A glutamate followed directly by two arginines gives this site its character: an acidic side chain beside strong positive charge, on a strand whose neighbours are mostly greasy. The strand belongs to the ribosome-associated translation inhibitor RaiA from a Verrucomicrobiota bacterium, and the binder is a 64-residue minibinder. Every pose and every outcome here is computed, a plausible guess from a structure prediction model rather than a measurement.

Target, RaiA: MKLILKHIHHSSSASLTALIEQHLKEIGKSLQIDEARVVIERRLEASPPFHISAHLVTPGPDVFAEAMDHTLRAALLKTVGQIEVRIAHKRTKRAGRLQRHTKAASPGQFAASGARN
Starting binder: PPIARLTIEIIIKNGVTRFRFSAYDGDGRIELQFPMREMPSGAAFDRSLRRFEAEAAEIRRRQQ

Folding the sequences together gives this model.
Amino acid sequence: MKLILKHIHHSSSASLTALIEQHLKEIGKSLQIDEARVVIERRLEASPPFHISAHLVTPGPDVFAEAMDHTLRAALLKTVGQIEVRIAHKRTKRAGRLQRHTKAASPGQFAASGARN
Amino acid sequence: PPIARLTIEIIIKNGVTRFRFSAYDGDGRIELQFPMREMPSGAAFDRSLRRFEAEAAEIRRRQQ
Repeated sequence: MKLILKHIHHSSSASLTALIEQHLKEIGKSLQIDEARVVIERRLEASPPFHISAHLVTPGPDVFAEAMDHTLRAALLKTVGQIEVRIAHKRTKRAGRLQRHTKAASPGQFAASGARN
Repeated sequence: PPIARLTIEIIIKNGVTRFRFSAYDGDGRIELQFPMREMPSGAAFDRSLRRFEAEAAEIRRRQQ
């Protein structure tokens, strides 16, 4: 499949399509995406009126993000930014588990301080 | 009363893009689905989005 990239400053429907495809392709470089669901809502009585949510199905845990803004482009960029934070958070959480395991595996320090025998 | 909201759900799986479109004017609900199995590019995606926008606007006019 060929991906056609367009400038994201277009105000037409064509620029919306290109913007979504561009960002999903960029995310796909660092996260395998098996399925993407993007919901775009425009509510004229709301402020901000544009709401975007994304649900990415991956070989690992699913990734969810959502954002609101006064323009569709801004809402999408915020949503993409949250996806990137979620990816980084997964890696930090994994590292934290390893540190807790190592910390729990060194109770011998208490035994050493038992020198008061 | 103006259109209250427009909702577009985009599902991309195995290179296949599908759409679900809903447009509301406060009292109505419009939902259209356009399956696309051989979408090679953003141009085909854009044509389907334009079709949804035209159909949703027409249905909204019929309702009000």

The glutamate is E41 of the target, and the arginines are R42 and R43. In the starting model, the binder's first strand runs along this target strand. Backbone hydrogen bonds link binder A4, L6, I8, I10 and I12 to target L44, R42, I40, V38 and A36. Between them, binder R5 forms a salt bridge with E41 while lying close to the like-charged R43, and binder K13 forms a salt bridge with E35. The starting design is the first parent.

Trial 1 combines N14->G, Y24->L and A54->R. Swap in all three and the binder ends up a stronger binder, by prediction, and plainly so. The contacts don't say why. Position 14, in a loop, only grazes target D34 before and after, while 24 on the second strand and 54 on the helix touch nothing steadily in either model. I11 even loses its packing on E35. The three substitutions arrive together, so none can be credited alone. This variant becomes the parent.

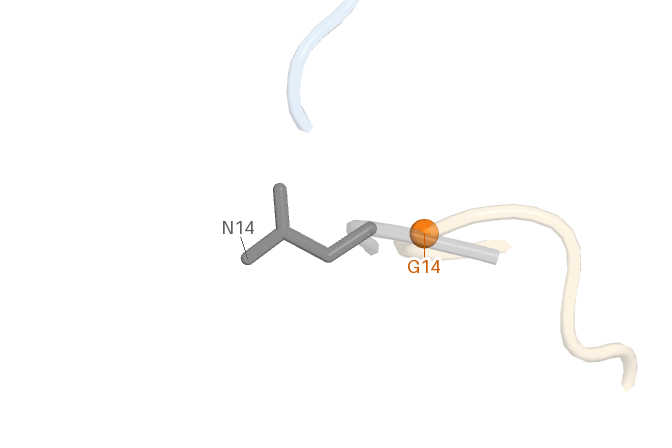
Close-up of N14->G, with the old side chain in gray and the new one in orange; target residues would be blue, but none is close enough to be drawn. Dashes in these pictures mark polar contacts in a single prediction; only those that persist from model to model count as bonds in the text.

Trial 2 combines R5->A, L6->D and I8->L, all on the first strand. With these in place, predicted binding falls. In the parent, R5 pairs with E41, and L6 and I8 make backbone hydrogen bonds to R42 and I40; the variant's own placement is too uncertain to read. Alanine has no charge to offer E41, which may be part of the cost, though the trial can't separate the three. The parent stays.

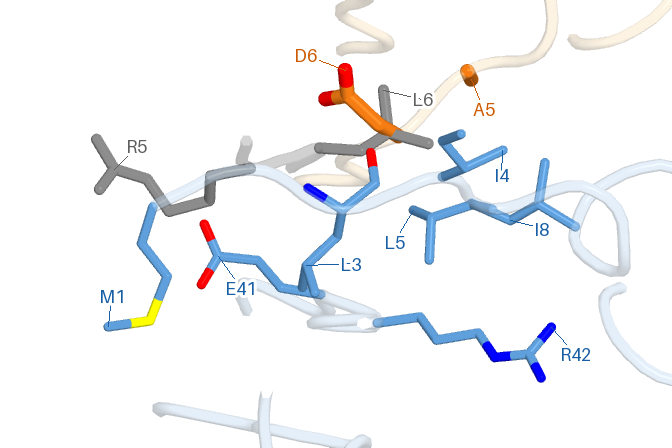
Close-up of L6->D and R5->A, with target residues M1, L3, I4, L5, I8, E41 and R42.

Trial 3 combines A4->I, R5->E and F45->L. With these, the binder likely ranks below the parent as a binder. A4 bonds through its backbone to L44, R5 pairs with E41, and F45, on the helix, packs against target L5. The new contacts can't be modelled with confidence. A glutamate at 5 would put like charge near E41, a likely penalty, but the other two substitutions may contribute. The parent is unchanged.

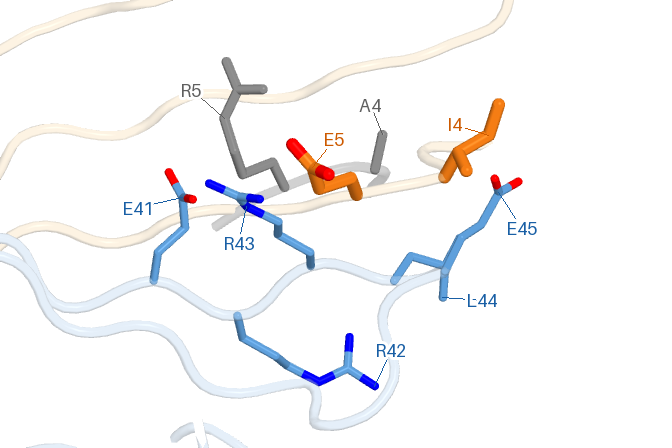
Close-up of R5->E and A4->I, the variant laid onto the earlier design's pose, with target residues E41, R42, R43, L44 and E45.

Trial 4 is M39->Q alone, in a loop. The variant's predicted binding to the target roughly parallels the parent's. M39 has only a loose brush with target S13 and T17, and Q39 has no steady contact at all. A hydrogen bond from binder T7 to E41 also disappears. With so little contact at 39 to begin with, there is probably little to lose there. The parent is kept.

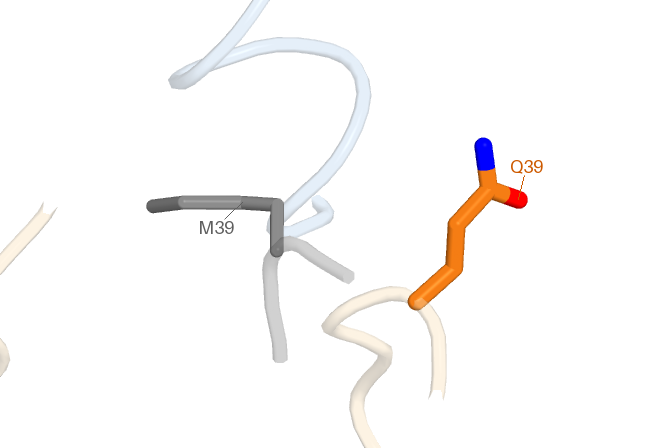
Close-up of M39->Q, the old binder laid onto the new pose, with no target residue close enough to be drawn.

Trial 5 is F19->N alone, on the second strand. Binder with F19->N — a weaker hit than the parent, by prediction. The phenylalanine packs against target T17; the asparagine finds no steady partner, and the whole pose shifts. Asparagine is smaller and more polar, so the loss of a greasy surface is a reasonable suspect. The parent carries on.

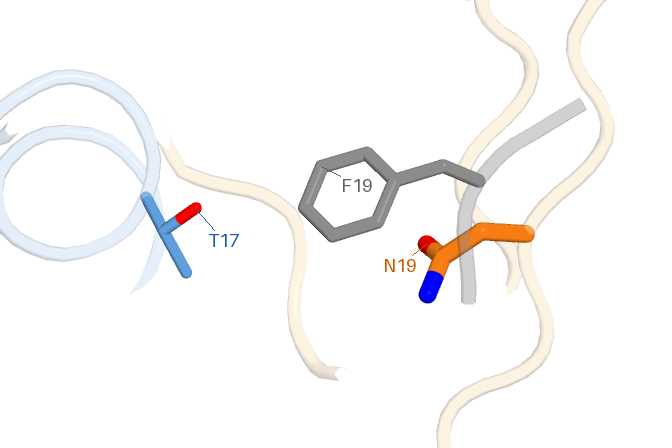
Close-up of F19->N, with target residue T17.

Trial 6 is I10->V alone, in the middle of the first strand. The I10->V variant — no real gain, no real loss, as modelled. The backbone hydrogen bond to V38 survives intact, and valine is simply a slightly smaller hydrophobic side chain, which probably explains the tie. Elsewhere, binder R50 now comes near the like-charged K2 of the target. A tie doesn't displace the parent.

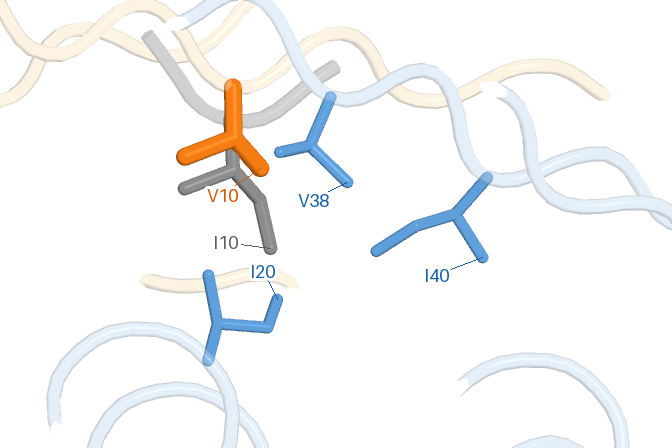
Close-up of I10->V, with target residues I20, V38 and I40.

Trial 7 combines I8->Y, K13->R and R20->L. Swap in all three and the binder is expected to end up a weaker binder. In the parent, I8 bonds through its backbone to I40, K13 packs against E35, and R20 has no steady contact with the target. No reliable picture of the new contacts emerges. K13->R keeps the positive charge, so the bulkier, more polar tyrosine at 8 is one candidate for the trouble, but only a candidate. The parent remains.

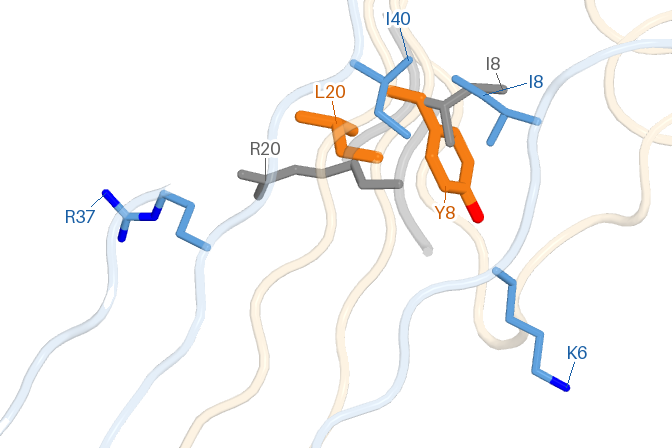
Close-up of I8->Y and R20->L, with target residues K6, I8, R37 and I40.

Trial 8 is R5->N alone. With it in place, predicted binding falls a long way. Here nothing else changes, so the drop belongs to position 5. The arginine packs on E41 and R43 and holds a salt bridge with E41; the asparagine's contacts can't be placed with confidence. Asparagine is polar but neutral, so the lost charge pairing is the likeliest reason. The parent holds.

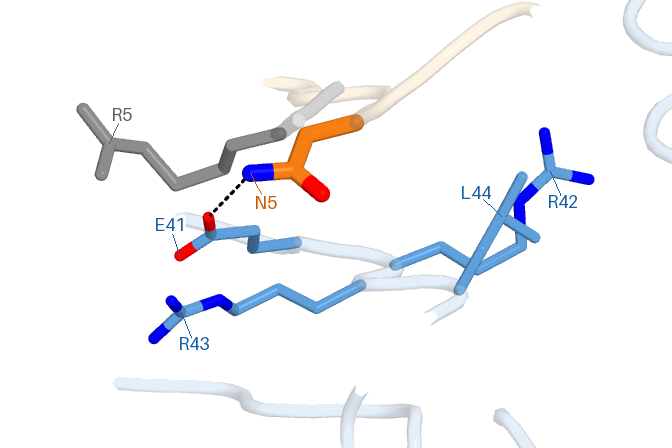
Close-up of R5->N, with target residues E41, R42, R43 and L44.

Trial 9 combines I8->S, F19->I and R20->H. With these, the binder likely ranks far below the parent as a binder. I8 has its backbone link to I40, F19 packs on T17, and R20 touches nothing steadily. The variant's contacts are again unreadable. Serine at 8 is small and polar where isoleucine is greasy, which may hurt, but F19->I changes a contacting residue too, so the blame stays shared. The parent is retained.

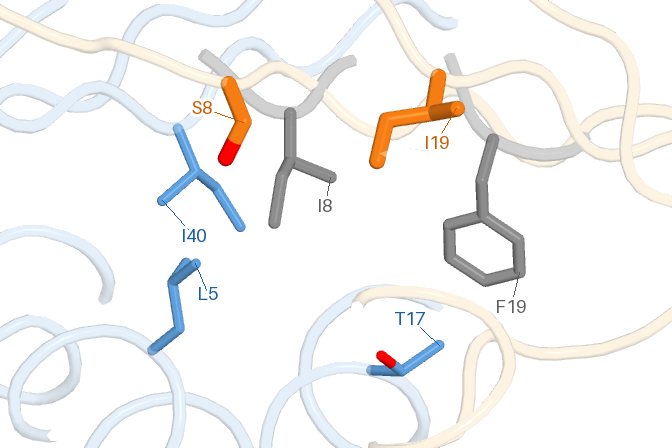
Close-up of I8->S and F19->I, the variant laid onto the earlier design's pose, with target residues L5, T17 and I40.

Trial 10 is L32->R alone, on the third strand. The variant's predicted binding to the target outperforms the parent's by a large margin. Yet neither L32 nor R32 has a steady target contact. The changes appear elsewhere: T7 now packs on E41 in place of its hydrogen bond, I8 packs on target I4, and R50 packs on L5, while F19 leaves T17. These shifts accompany the gain without explaining it. L32->R is carried forward, and this variant is the new parent.

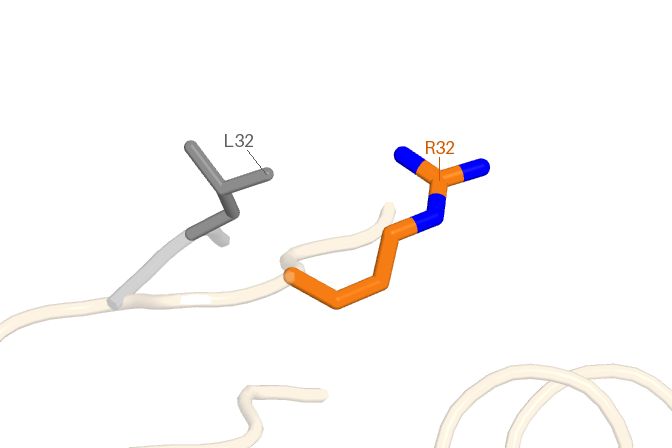
Close-up of L32->R, with no target residue close enough to be drawn.

Trial 11 combines R5->Y, E9->A and L49->R. Binder with these three — a far weaker hit than the parent, by prediction. The parent has two salt bridges here, R5 with E41 and E9 with R37, plus L49 packed on L5. The variant adopts a different pose: Y5 packs on target K6, A9 only grazes L3 and I4, and R49 hydrogen-bonds to S11 and to the backbone of S12. Removing two charged partners at once probably weakens the original arrangement. The parent stays in place.

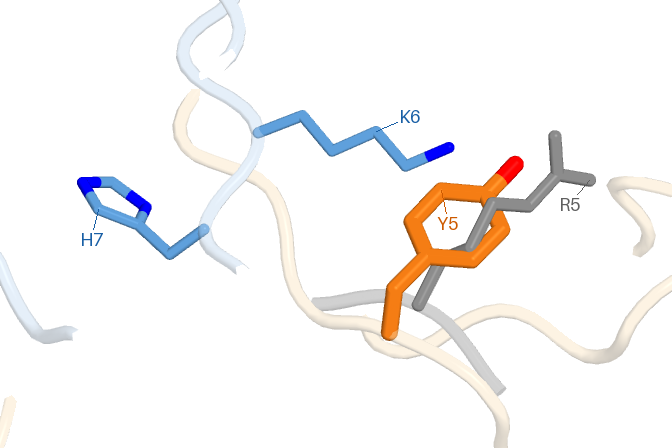
Close-up of R5->Y, the old binder laid onto the new pose, with target residues K6 and H7.

Trial 12 combines R5->A, L6->A and L49->K. The variant — a drop; it is predicted to bind the target much worse. In the parent, R5 pairs with E41, L6 packs on L3 and I4 as well as bonding through its backbone to R42, and L49 covers L5. None of the replacements has a dependable modelled position. The set removes a charge and trims or replaces two greasy side chains, a plausible combined cost that can't be divided. The parent is not replaced.

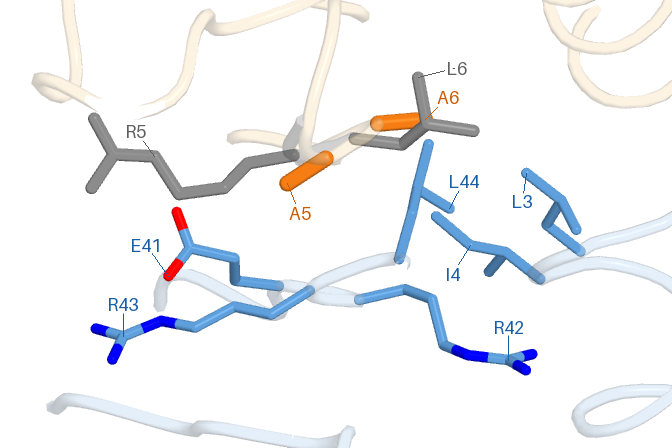
Close-up of L6->A and R5->A, the variant laid onto the earlier design's pose, with target residues L3, I4, E41, R42, R43 and L44.

Trial 13 is I3->M alone, in the loop before the first strand. Swap it in and the binder ends up a much weaker binder, by prediction. Locally, contact improves: I3 hardly meets L44, while M3 packs on it. But on the helix, A57 leaves M1, and R60 loses both its packing on L44 and its salt bridge with E45. The local gain may simply not repay those losses. The parent survives.

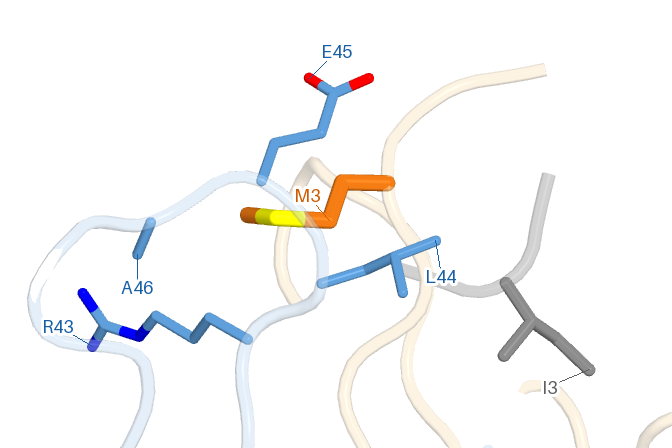
Close-up of I3->M, the old binder laid onto the new pose, with target residues R43, L44, E45 and A46.

Trial 14 is E53->Q alone, on the helix. With it in place, predicted binding stays about level. That is surprising from the contacts: E53 packs on K2, I4 and L5 and hydrogen-bonds to the backbone of I4 and L5, whereas Q53 has no steady contact. I8, L49 and R50 also lose packing, and the only gain is L6 against L44. The contacts don't explain the tie. The parent goes on unchanged.

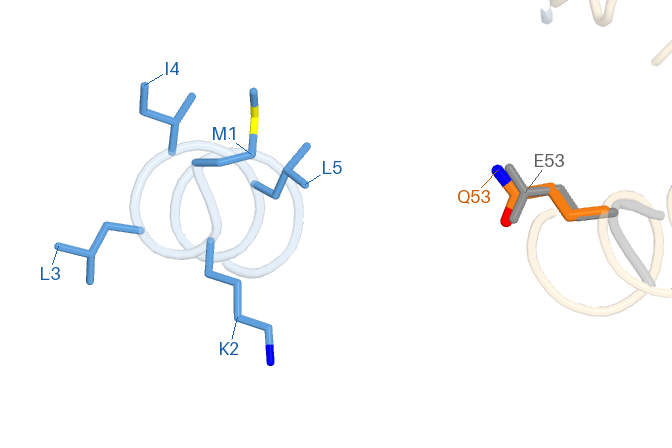
Close-up of E53->Q, with target residues M1, K2, L3, I4 and L5.

Trial 15 combines I8->H, I10->V and M39->T. With these, the binder likely ranks far below the parent as a binder. I8 packs on I4 and bonds through its backbone to I40, I10 does the latter with V38, and M39 packs on T17. The variant's contacts are not resolved reliably. I10->V alone was neutral in an earlier parent, so the more polar histidine and threonine draw more suspicion, without proof. The parent is kept.

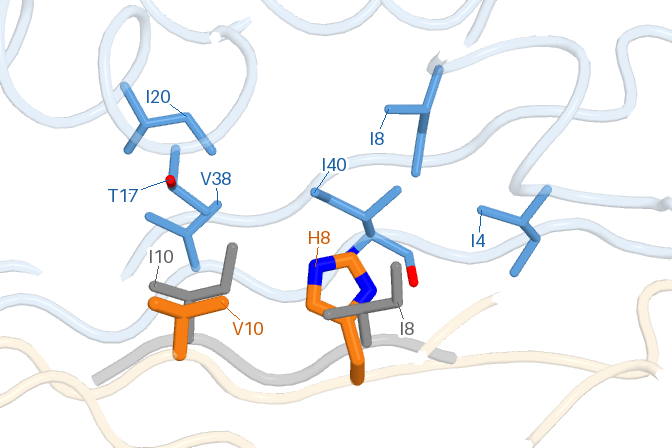
Close-up of I8->H and I10->V, the variant laid onto the earlier design's pose, with target residues I4, I8, T17, I20, V38 and I40.

Trial 16 combines L6->A, I12->V and R60->M. The variant's predicted binding to the target underperforms the parent's by a wide margin. A6 still packs on L3 and I4 and keeps its backbone bond to R42; V12 keeps its bond to A36 and adds packing on L24. R60, however, gives up L44 and the salt bridge with E45, and M60 only skims M1. Uncharged methionine can't replace that pairing, a likely contributor among three changes. The parent stands.

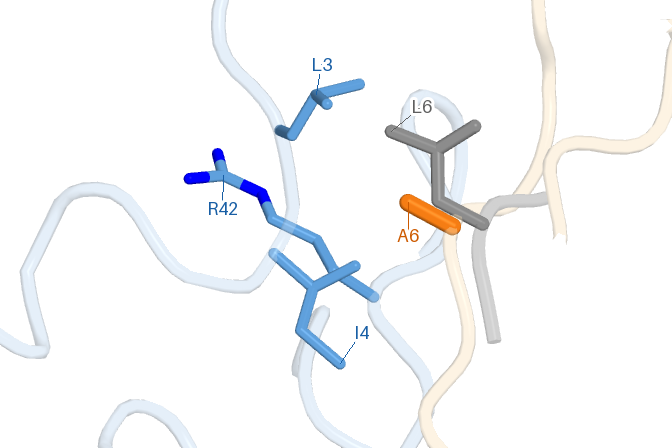
Close-up of L6->A, with target residues L3, I4 and R42.

Trial 17 combines L6->K, K13->I and E53->S. Binder with these three — a weaker hit than the parent, as modelled. K6 keeps the backbone bond to R42 but loses the packing on L3 and I4. I13 still packs on E35 without the salt bridge, and S53 loses E53's contacts. Neutral isoleucine can't pair with E35, which may matter, but the result belongs to the set. The parent remains.

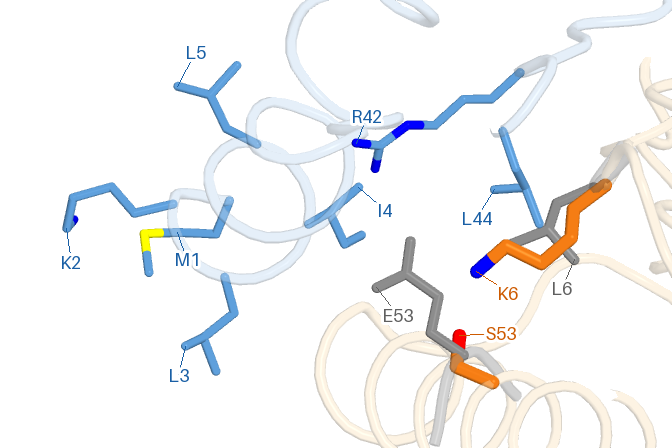
Close-up of L6->K and E53->S, with target residues M1, K2, L3, I4, L5, R42 and L44.

The best design overall is therefore the one from trial 10, carrying N14->G, Y24->L, L32->R and A54->R. It is predicted to be far better than the start, with a confidently modelled interface.

Final binder: PPIARLTIEIIIKGGVTRFRFSALDGDGRIERQFPMREMPSGAAFDRSLRRFEREAAEIRRRQQ

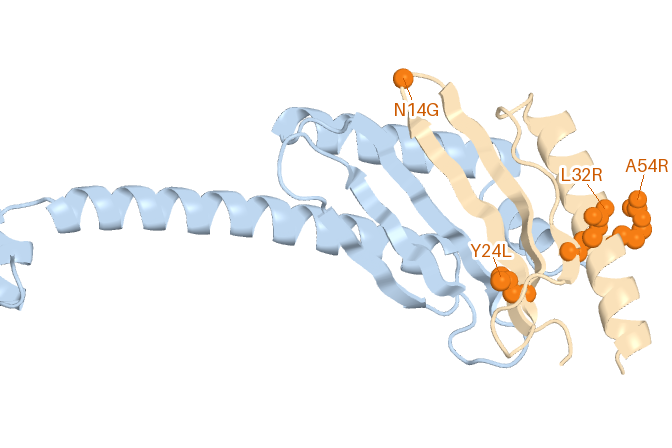
The whole final complex, target in pale blue and binder in pale orange, with the side chains that differ from the start as orange spheres.

What this target wants, as far as the predictions go, is first a strand that pairs with its own, from A36 to L44. Binder positions 4, 6, 8, 10 and 12 carry that backbone pairing. Position 10 tolerates valine for isoleucine. At 8, leucine, tyrosine, serine and histidine all appear in losing sets, so isoleucine is the safe choice, though no trial tests 8 alone.

The clearest side-chain lesson is at binder position 5. The predictions favor a positively charged arginine facing E41: asparagine alone costs a great deal, and alanine, glutamate and tyrosine all sit in weaker sets. Lysine is untested there. Keeping a positive charge at 13 for E35, and acidic E9 for R37, also looks sensible, but neither is isolated.

On the target's other face, around M1 to L5, the predictions favor greasy cover from L6 and L49. Their replacements fall only in company, so that advice is tentative. F19 is better kept than turned into asparagine, at least in the earlier parent, although the final model no longer shows it on T17. R60, pairing with E45, seems worth protecting, and I3 should not become methionine. E53 and M39 look more forgiving: glutamine at either is roughly neutral, despite the many contacts E53 makes.

Finally, the largest predicted gain comes from L32->R, which never steadily touches the target. Contacts alone are an incomplete guide here, and positions away from the interface deserve testing too.